Mutating a minibinder against a dimethylase-domain protein, one design at a time

The target is a ribosomal RNA adenine dimethylase domain-containing protein from Planctomycetia, and the sequence used here may be just one domain of it.

Target sequence: MLKARTIFRQFLKSPNKVGAVAPSSRYLANGMLDELSWDTLTNVVEYGPGTGAISRHLLKRIEPHQRLFAVELNDQFIPVLQQKLPELEVFNESVSDIRAICDREQVDFVDAIVSGLPWTAFPEPLQEELMNATLSVLADRGQFVTFAYVHGLPLQNAKRFRKRLKDTFSEVSISPVVWRNVPPAIFYSCRK

The binder is a 63-residue minibinder.

Starting binder sequence: MTEEEKEIAYSFISAFAEDLYKDPNATSEDKQELKDLADAVENGDISFDDFKAEVEEYIAERS

Every structure and every verdict on binding below was computed from models of the interface; nothing was measured in the lab.

The first mutant carried Y58R, on the binder's third helix. Within the binder, this change was predicted to decrease affinity for the target, by a clear margin, so the starting design stayed the best design so far. Y58 had packed its aromatic ring against the target's P154. The arginine that replaced it hardly reached that proline. Two contacts elsewhere went as well: the binder's F12 no longer packed on the target's P184, and the binder's E56 lost its hydrogen bond to the target's W179. A likely reason is that a flexible, charged side chain is a poor substitute for a flat ring against a proline.

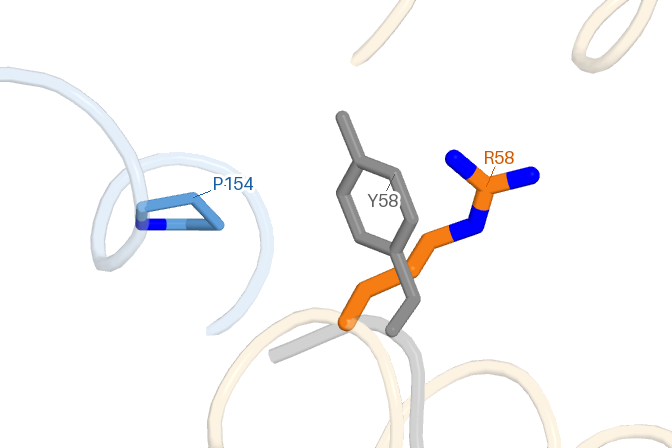
The Y58R mutation in the binder, with the old side chain in gray, the new one in orange and the target's P154 in blue. The close-ups each come from a single predicted structure, whose polar contacts are dashed; the text goes by what most predictions agree on, which may be fewer bonds.

Next came K22Q, near the end of the binder's first helix, tried on the unchanged starting design. In our computational screen, K22Q was predicted to leave binding about the same, and it was not carried forward. Neither the lysine nor the glutamine had a steady contact with the target, so removing the positive charge probably cost little because nothing on the target was using it. The one recorded difference lay elsewhere on the same helix, where the side chain of the binder's S14 lost its hydrogen bond to the backbone of the target's F8. That loss did not visibly move the prediction.

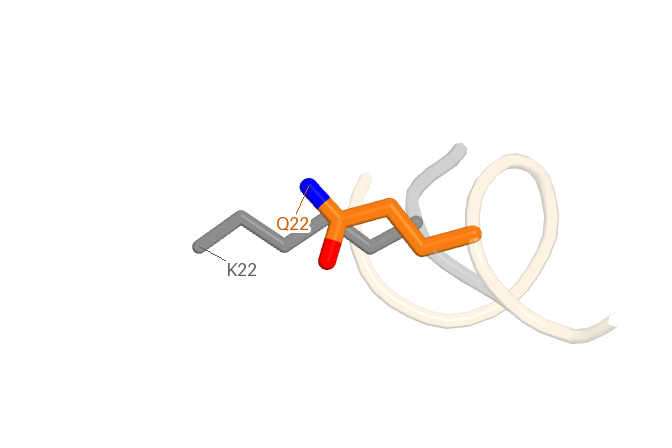
The K22Q mutation in the binder, with no target residue close enough to be drawn.

The next mutant combined four mutations: A15G on the first helix, N25D in the loop after it, E54R on the third helix and S63M at the very end of the chain. Its affinity for the target was estimated to be higher than that of the best design so far, a clear gain, and all four mutations were carried forward. At position 15, the alanine had packed on the target's H151, while the glycine's backbone formed a hydrogen bond to that same histidine. At position 63, the serine had made only a slight contact with the target's K159, while the methionine packed on the target's L153 and R162. D25 came only marginally close to the target's Q156, and position 54 had no steady contact before or after.

The binder also shifted on the target. Its F51 now packed on W179, while its Y10 let go of R5 and F8, and its I13 let go of F8. The long, greasy methionine may have helped by covering more of the target than a small serine could, but with four mutations made together, none can be given the credit from this mutant alone.

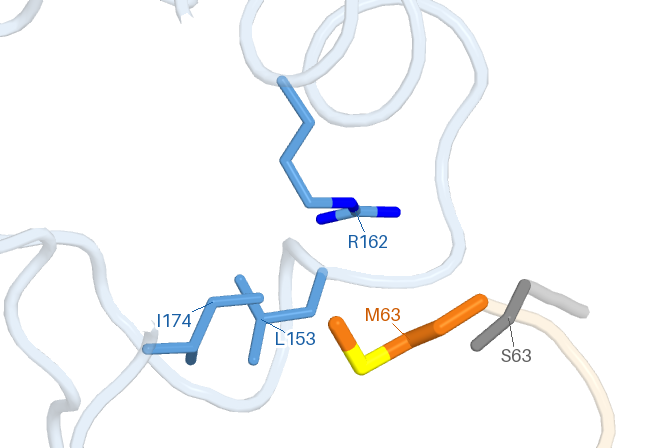
The S63M mutation in the binder, shown with the target's L153, R162 and I174.

I13Y was then tried on that improved design. It would seem that I13Y leaves affinity for the target much lower, according to the prediction, and the mutation was dropped. I13 sits on the first helix and had only lightly touched the target's F11. The tyrosine packed on the target's F8, which on its own looks like a gain. The binder shifted again, though: its E7 and Y10 picked up packing on the target's A4, Y10 also regained R5, and the binder's E56 lost its hydrogen bond to W179. The bulk of the tyrosine may have pushed the binder out of a better position, but the contacts alone don't account for so large a drop.

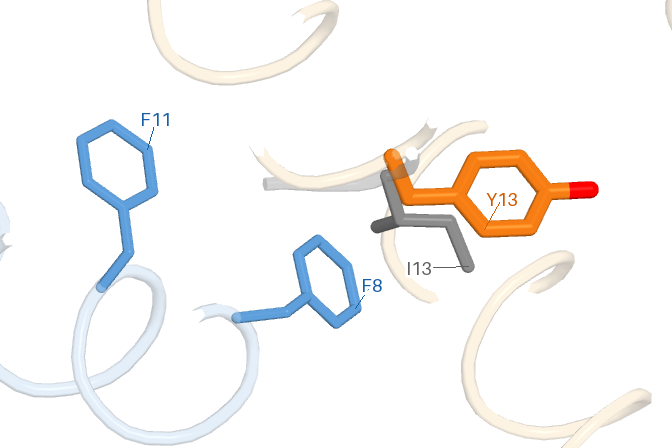
The I13Y mutation in the binder, shown with the target's F8 and F11.

F12P came next, one residue along on the same helix. If the binder takes on F12P, its engagement with the target will likely be badly impaired, so this mutation was not kept either. F12 had packed on three target residues, V150, H151 and P184, and the proline kept only P184. The binder moved, bringing its Y10 back onto R5 and F8 and its I13 back onto F8, but E7 lost V182, I8 lost P184 and I59 lost L153. Proline fits badly in the middle of a helix, and it is also much smaller than phenylalanine; either could plausibly lie behind the predicted loss.

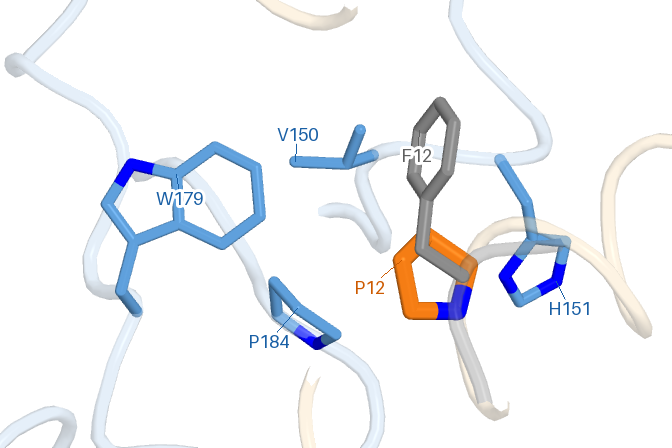
The F12P mutation in the binder, shown with the target's V150, H151, W179 and P184.

Another mutant made four mutations at once: I8Y and G15V on the first helix, and Y58R and I59V on the third. Per the model, the combination probably impairs recognition of the target severely, and the best design so far was left as it was. Before the change, I8 packed on the target's W179 and P184, G15 gave its backbone hydrogen bond to H151, Y58 packed on P154, and I59 packed on V150, L153 and P154. Afterwards the model could not place the binder reliably, so there are no new contacts to compare. Y58R had already been predicted to weaken the starting design by itself, which makes it a plausible contributor, but the share of each mutation can't be separated.

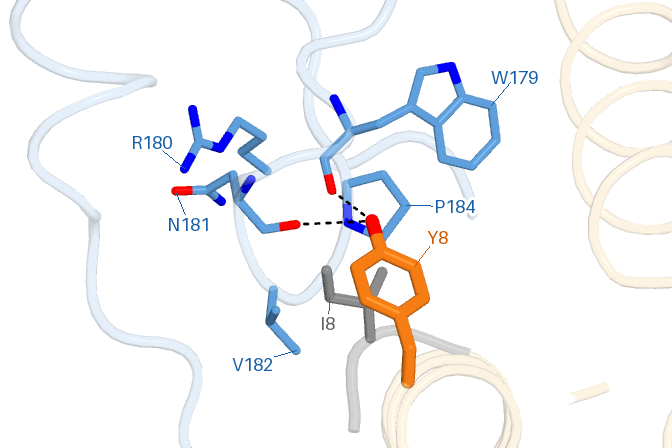
The I8Y mutation in the binder, shown with the target's W179, R180, N181, V182 and P184.

A different set of four followed: I13R on the first helix, with K52Q, Y58F and I59V on the third. Within the binder, this combination was predicted to decrease affinity for the target by a wide margin, and none of it was kept. R13 found no steady contact on the target. Q52 still packed on W179 and F58 still packed on P154, as the residues before them had. V59 held on to L153 but lost V150 and P154, which fits a side chain one carbon shorter than isoleucine.

The binder shifted too. Its F12 gained packing on W179, and its D30 gained packing on P154 and a salt bridge with K159. Against that, E7 and S11 lost V182, and D19 lost its hydrogen bond to H151. The prediction can't be pinned on any one of the four.

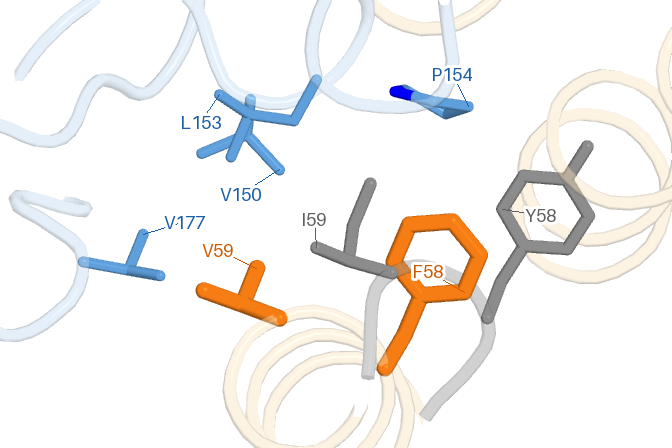
The I59V and Y58F mutations in the binder, shown with the target's V150, L153, P154 and V177.

D19I tested the first helix's aspartate alone. In our computational screen, D19I was predicted to weaken binding, clearly though not drastically, and the aspartate stayed. D19 had made a hydrogen bond to the target's H151 and packed on L155. The isoleucine packed on both residues, but an all-carbon side chain can't make that hydrogen bond. The backbone hydrogen bond from the binder's G15 to H151 disappeared as well. It seems that extra greasy contact did not make up for the lost polar ones.

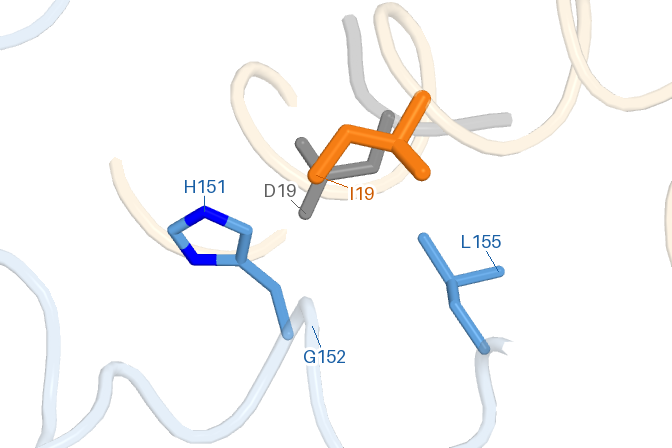
The D19I mutation in the binder, shown with the target's H151, G152 and L155.

L37I changed one greasy residue for another of the same size on the binder's second helix. The affinity of this variant for the target was estimated to be higher than that of the best design so far, a clear improvement, and I37 was carried forward. Neither leucine nor isoleucine had a steady contact with the target at this position. The only recorded difference was a loss, with the binder's F12 no longer packing on P184. The contacts therefore don't explain the gain.

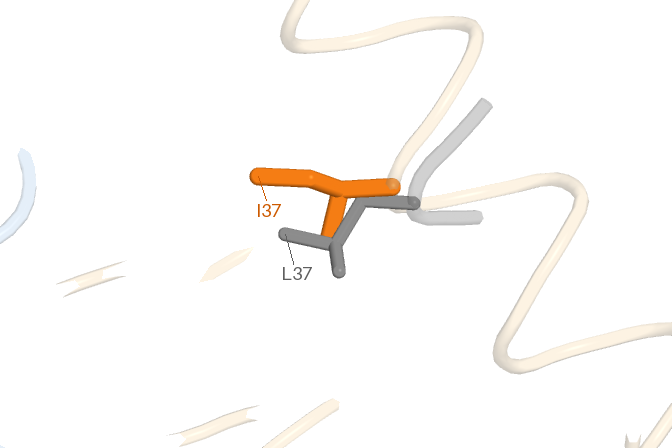
The L37I mutation in the binder, with no target residue close enough to be drawn.

F16Y was next, on the first helix of this new best design. It would seem, from the prediction, that F16Y leaves affinity for the target far lower, and the phenylalanine was kept. Both side chains packed on the target's H151. What changed was on the third helix, where the binder's F51 lost its packing on W179. Tyrosine differs from phenylalanine only by a polar hydroxyl group, so that group may be unwelcome here, but the listed contacts account for only part of such a large predicted drop.

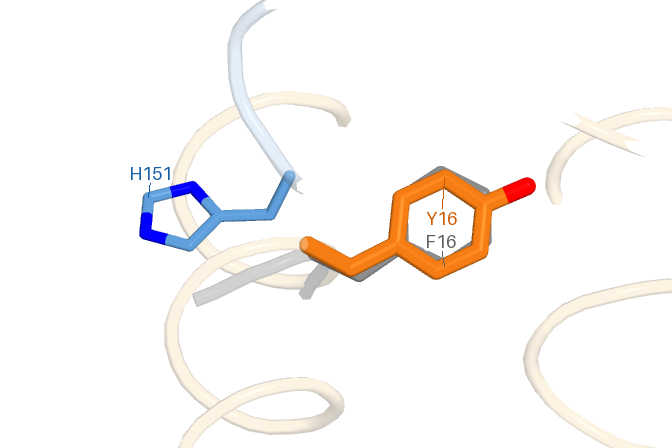
The F16Y mutation in the binder, shown with the target's H151.

G15A put back the starting residue at position 15 and left everything else in the best design so far alone. If the binder takes on G15A, its engagement with the target will likely be impaired, by a plain margin, so the glycine stayed. The swap reversed what had been seen before: the backbone hydrogen bond from G15 to the target's H151 vanished, and A15 packed on H151 instead. Even a single added methyl group may be enough to disfavor that hydrogen bond. This mutant also isolates position 15, and supports the view that glycine is the better of the two residues in this design.

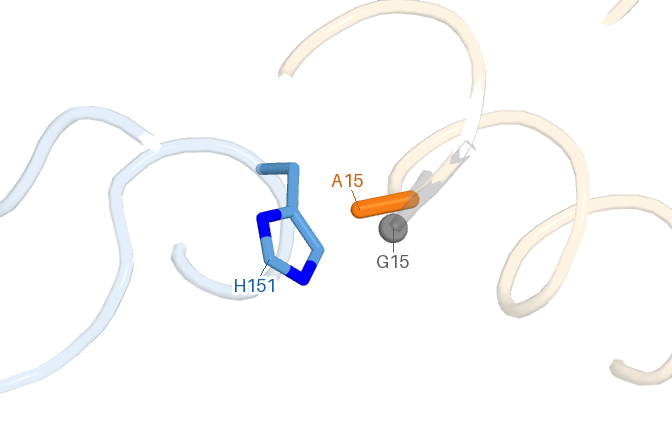
The G15A mutation in the binder, shown with the target's H151.

The next mutant combined E4R and D19N on the first helix with V55T and I59L on the third. Per the model, this set probably impairs recognition of the target strongly, and it was set aside. E4 had formed a salt bridge with the target's R180. An arginine there carries the same charge as R180, so the salt bridge was lost, leaving a hydrogen bond from the R4 side chain to the backbone of R180. N19 kept a hydrogen bond to the backbone of H151 and the packing on L155. T55 still packed on W179, and L59 kept V150 and P154 while adding L153. The backbone hydrogen bond from G15 to H151 was lost. Placing two positive charges together is the most obvious fault, but the mutant doesn't prove that it was decisive.

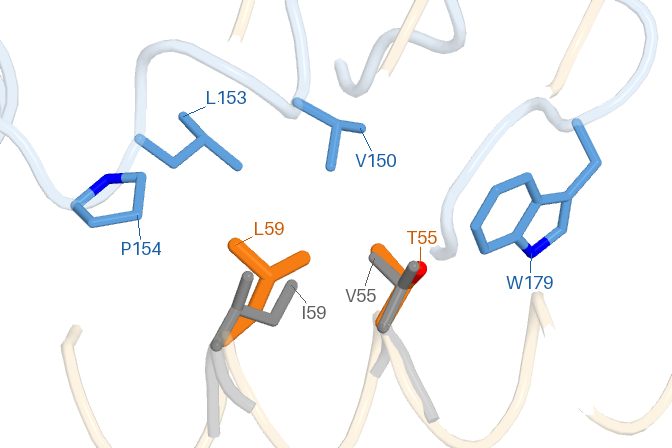
The I59L and V55T mutations in the binder, shown with the target's V150, L153, P154 and W179.

V55L added a single carbon to a third-helix residue facing the target's W179. Within the binder, V55L was predicted to decrease affinity for the target by a large margin, and the valine was retained. The leucine still packed on W179, but two neighbors did not: the binder's I8 and F51 both lost that tryptophan. Y10 gained packing on A4 and R5, and S14 gained packing on I7. The larger side chain may have crowded out the others that share W179.

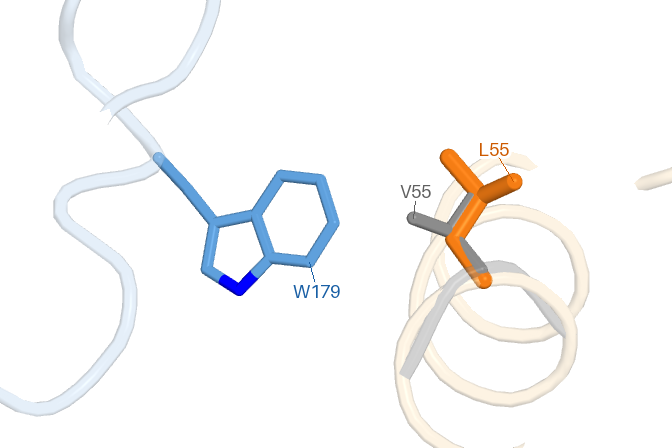
The V55L mutation in the binder, shown with the target's W179.

F12Y returned to position 12, this time keeping an aromatic ring. In our computational screen, F12Y was predicted to strengthen binding, by a clear step, and Y12 was carried forward. The contacts looked the same before and after, with both residues packing on the target's V150 and H151. Keeping the ring probably preserved that packing, but no new contact from the added hydroxyl was recorded, so the source of the gain remains open.

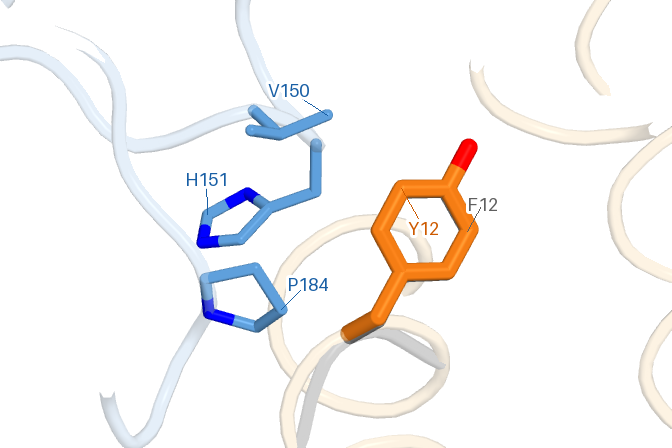
The F12Y mutation in the binder, shown with the target's V150, H151 and P184.

Another combination changed four first-helix residues together: F16V, A17V, D19F and K22E. This variant's affinity for the target was estimated to be far lower than that of the best design so far, and all four mutations were rejected. V16 still packed on H151, and positions 17 and 22 had no steady contact before or after. F19 packed on H151, G152 and L155, but it could not replace the hydrogen bond that D19 had made to H151. The binder also lost its G15 backbone hydrogen bond to H151, Y58's packing on P154 and M63's packing on I174, gaining only a backbone hydrogen bond from R62 to K159. Losing the polar group at position 19 is a likely part of the problem, though the mutations were not separated.

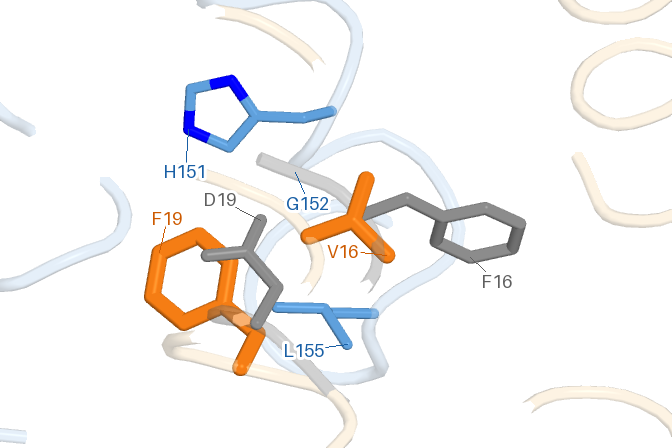
The D19F and F16V mutations in the binder, shown with the target's H151, G152 and L155.

That leaves the F12Y mutant as the best design overall. It differs from the starting binder by F12Y, A15G, N25D, L37I, E54R and S63M, and it was predicted to bind far better than the start, with a confidently modelled interface.

Final binder sequence: MTEEEKEIAYSYISGFAEDLYKDPDATSEDKQELKDIADAVENGDISFDDFKARVEEYIAERM

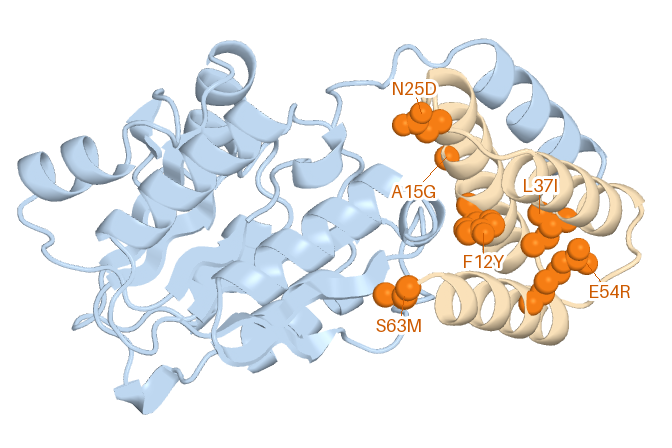
The whole final complex, with the target in pale blue, the binder in pale orange and the side chains that differ from the start as orange spheres.

What does this target want from a binder? The predictions favor a first helix that meets the target's H151 with a mix of ring packing and hydrogen bonds. Position 12 wants an aromatic residue, with tyrosine ahead of phenylalanine and proline a poor choice. Position 15 favors glycine, whose backbone can bond to H151. Position 16 favors phenylalanine over tyrosine. Position 19 favors aspartate: isoleucine did worse alone, and asparagine and phenylalanine appeared only in combinations that did worse. At position 13, isoleucine looks safer than bulky tyrosine, and arginine failed only in company.

At the target's W179, the predictions favor shared packing from I8, F51, K52, V55 and E56, with E56 adding a hydrogen bond. Valine at position 55 is best left alone, since leucine was predicted to be much worse. Around V150, L153 and P154, the interface is carried by Y58, I59 and M63. Position 58 wants a ring rather than arginine, isoleucine at 59 has not been bettered, and a long greasy residue at 63 is promising but was never tested alone.

Charge matters at the edges. An acid at position 4 suits the target's R180, and E42 forms a salt bridge with R5 in the final model; a positive charge facing either arginine is a risk, though E4R was tried only alongside other changes. Finally, more contact is not always better: several mutants gained packing and were still predicted to bind worse, while L37I helped without touching the target at all.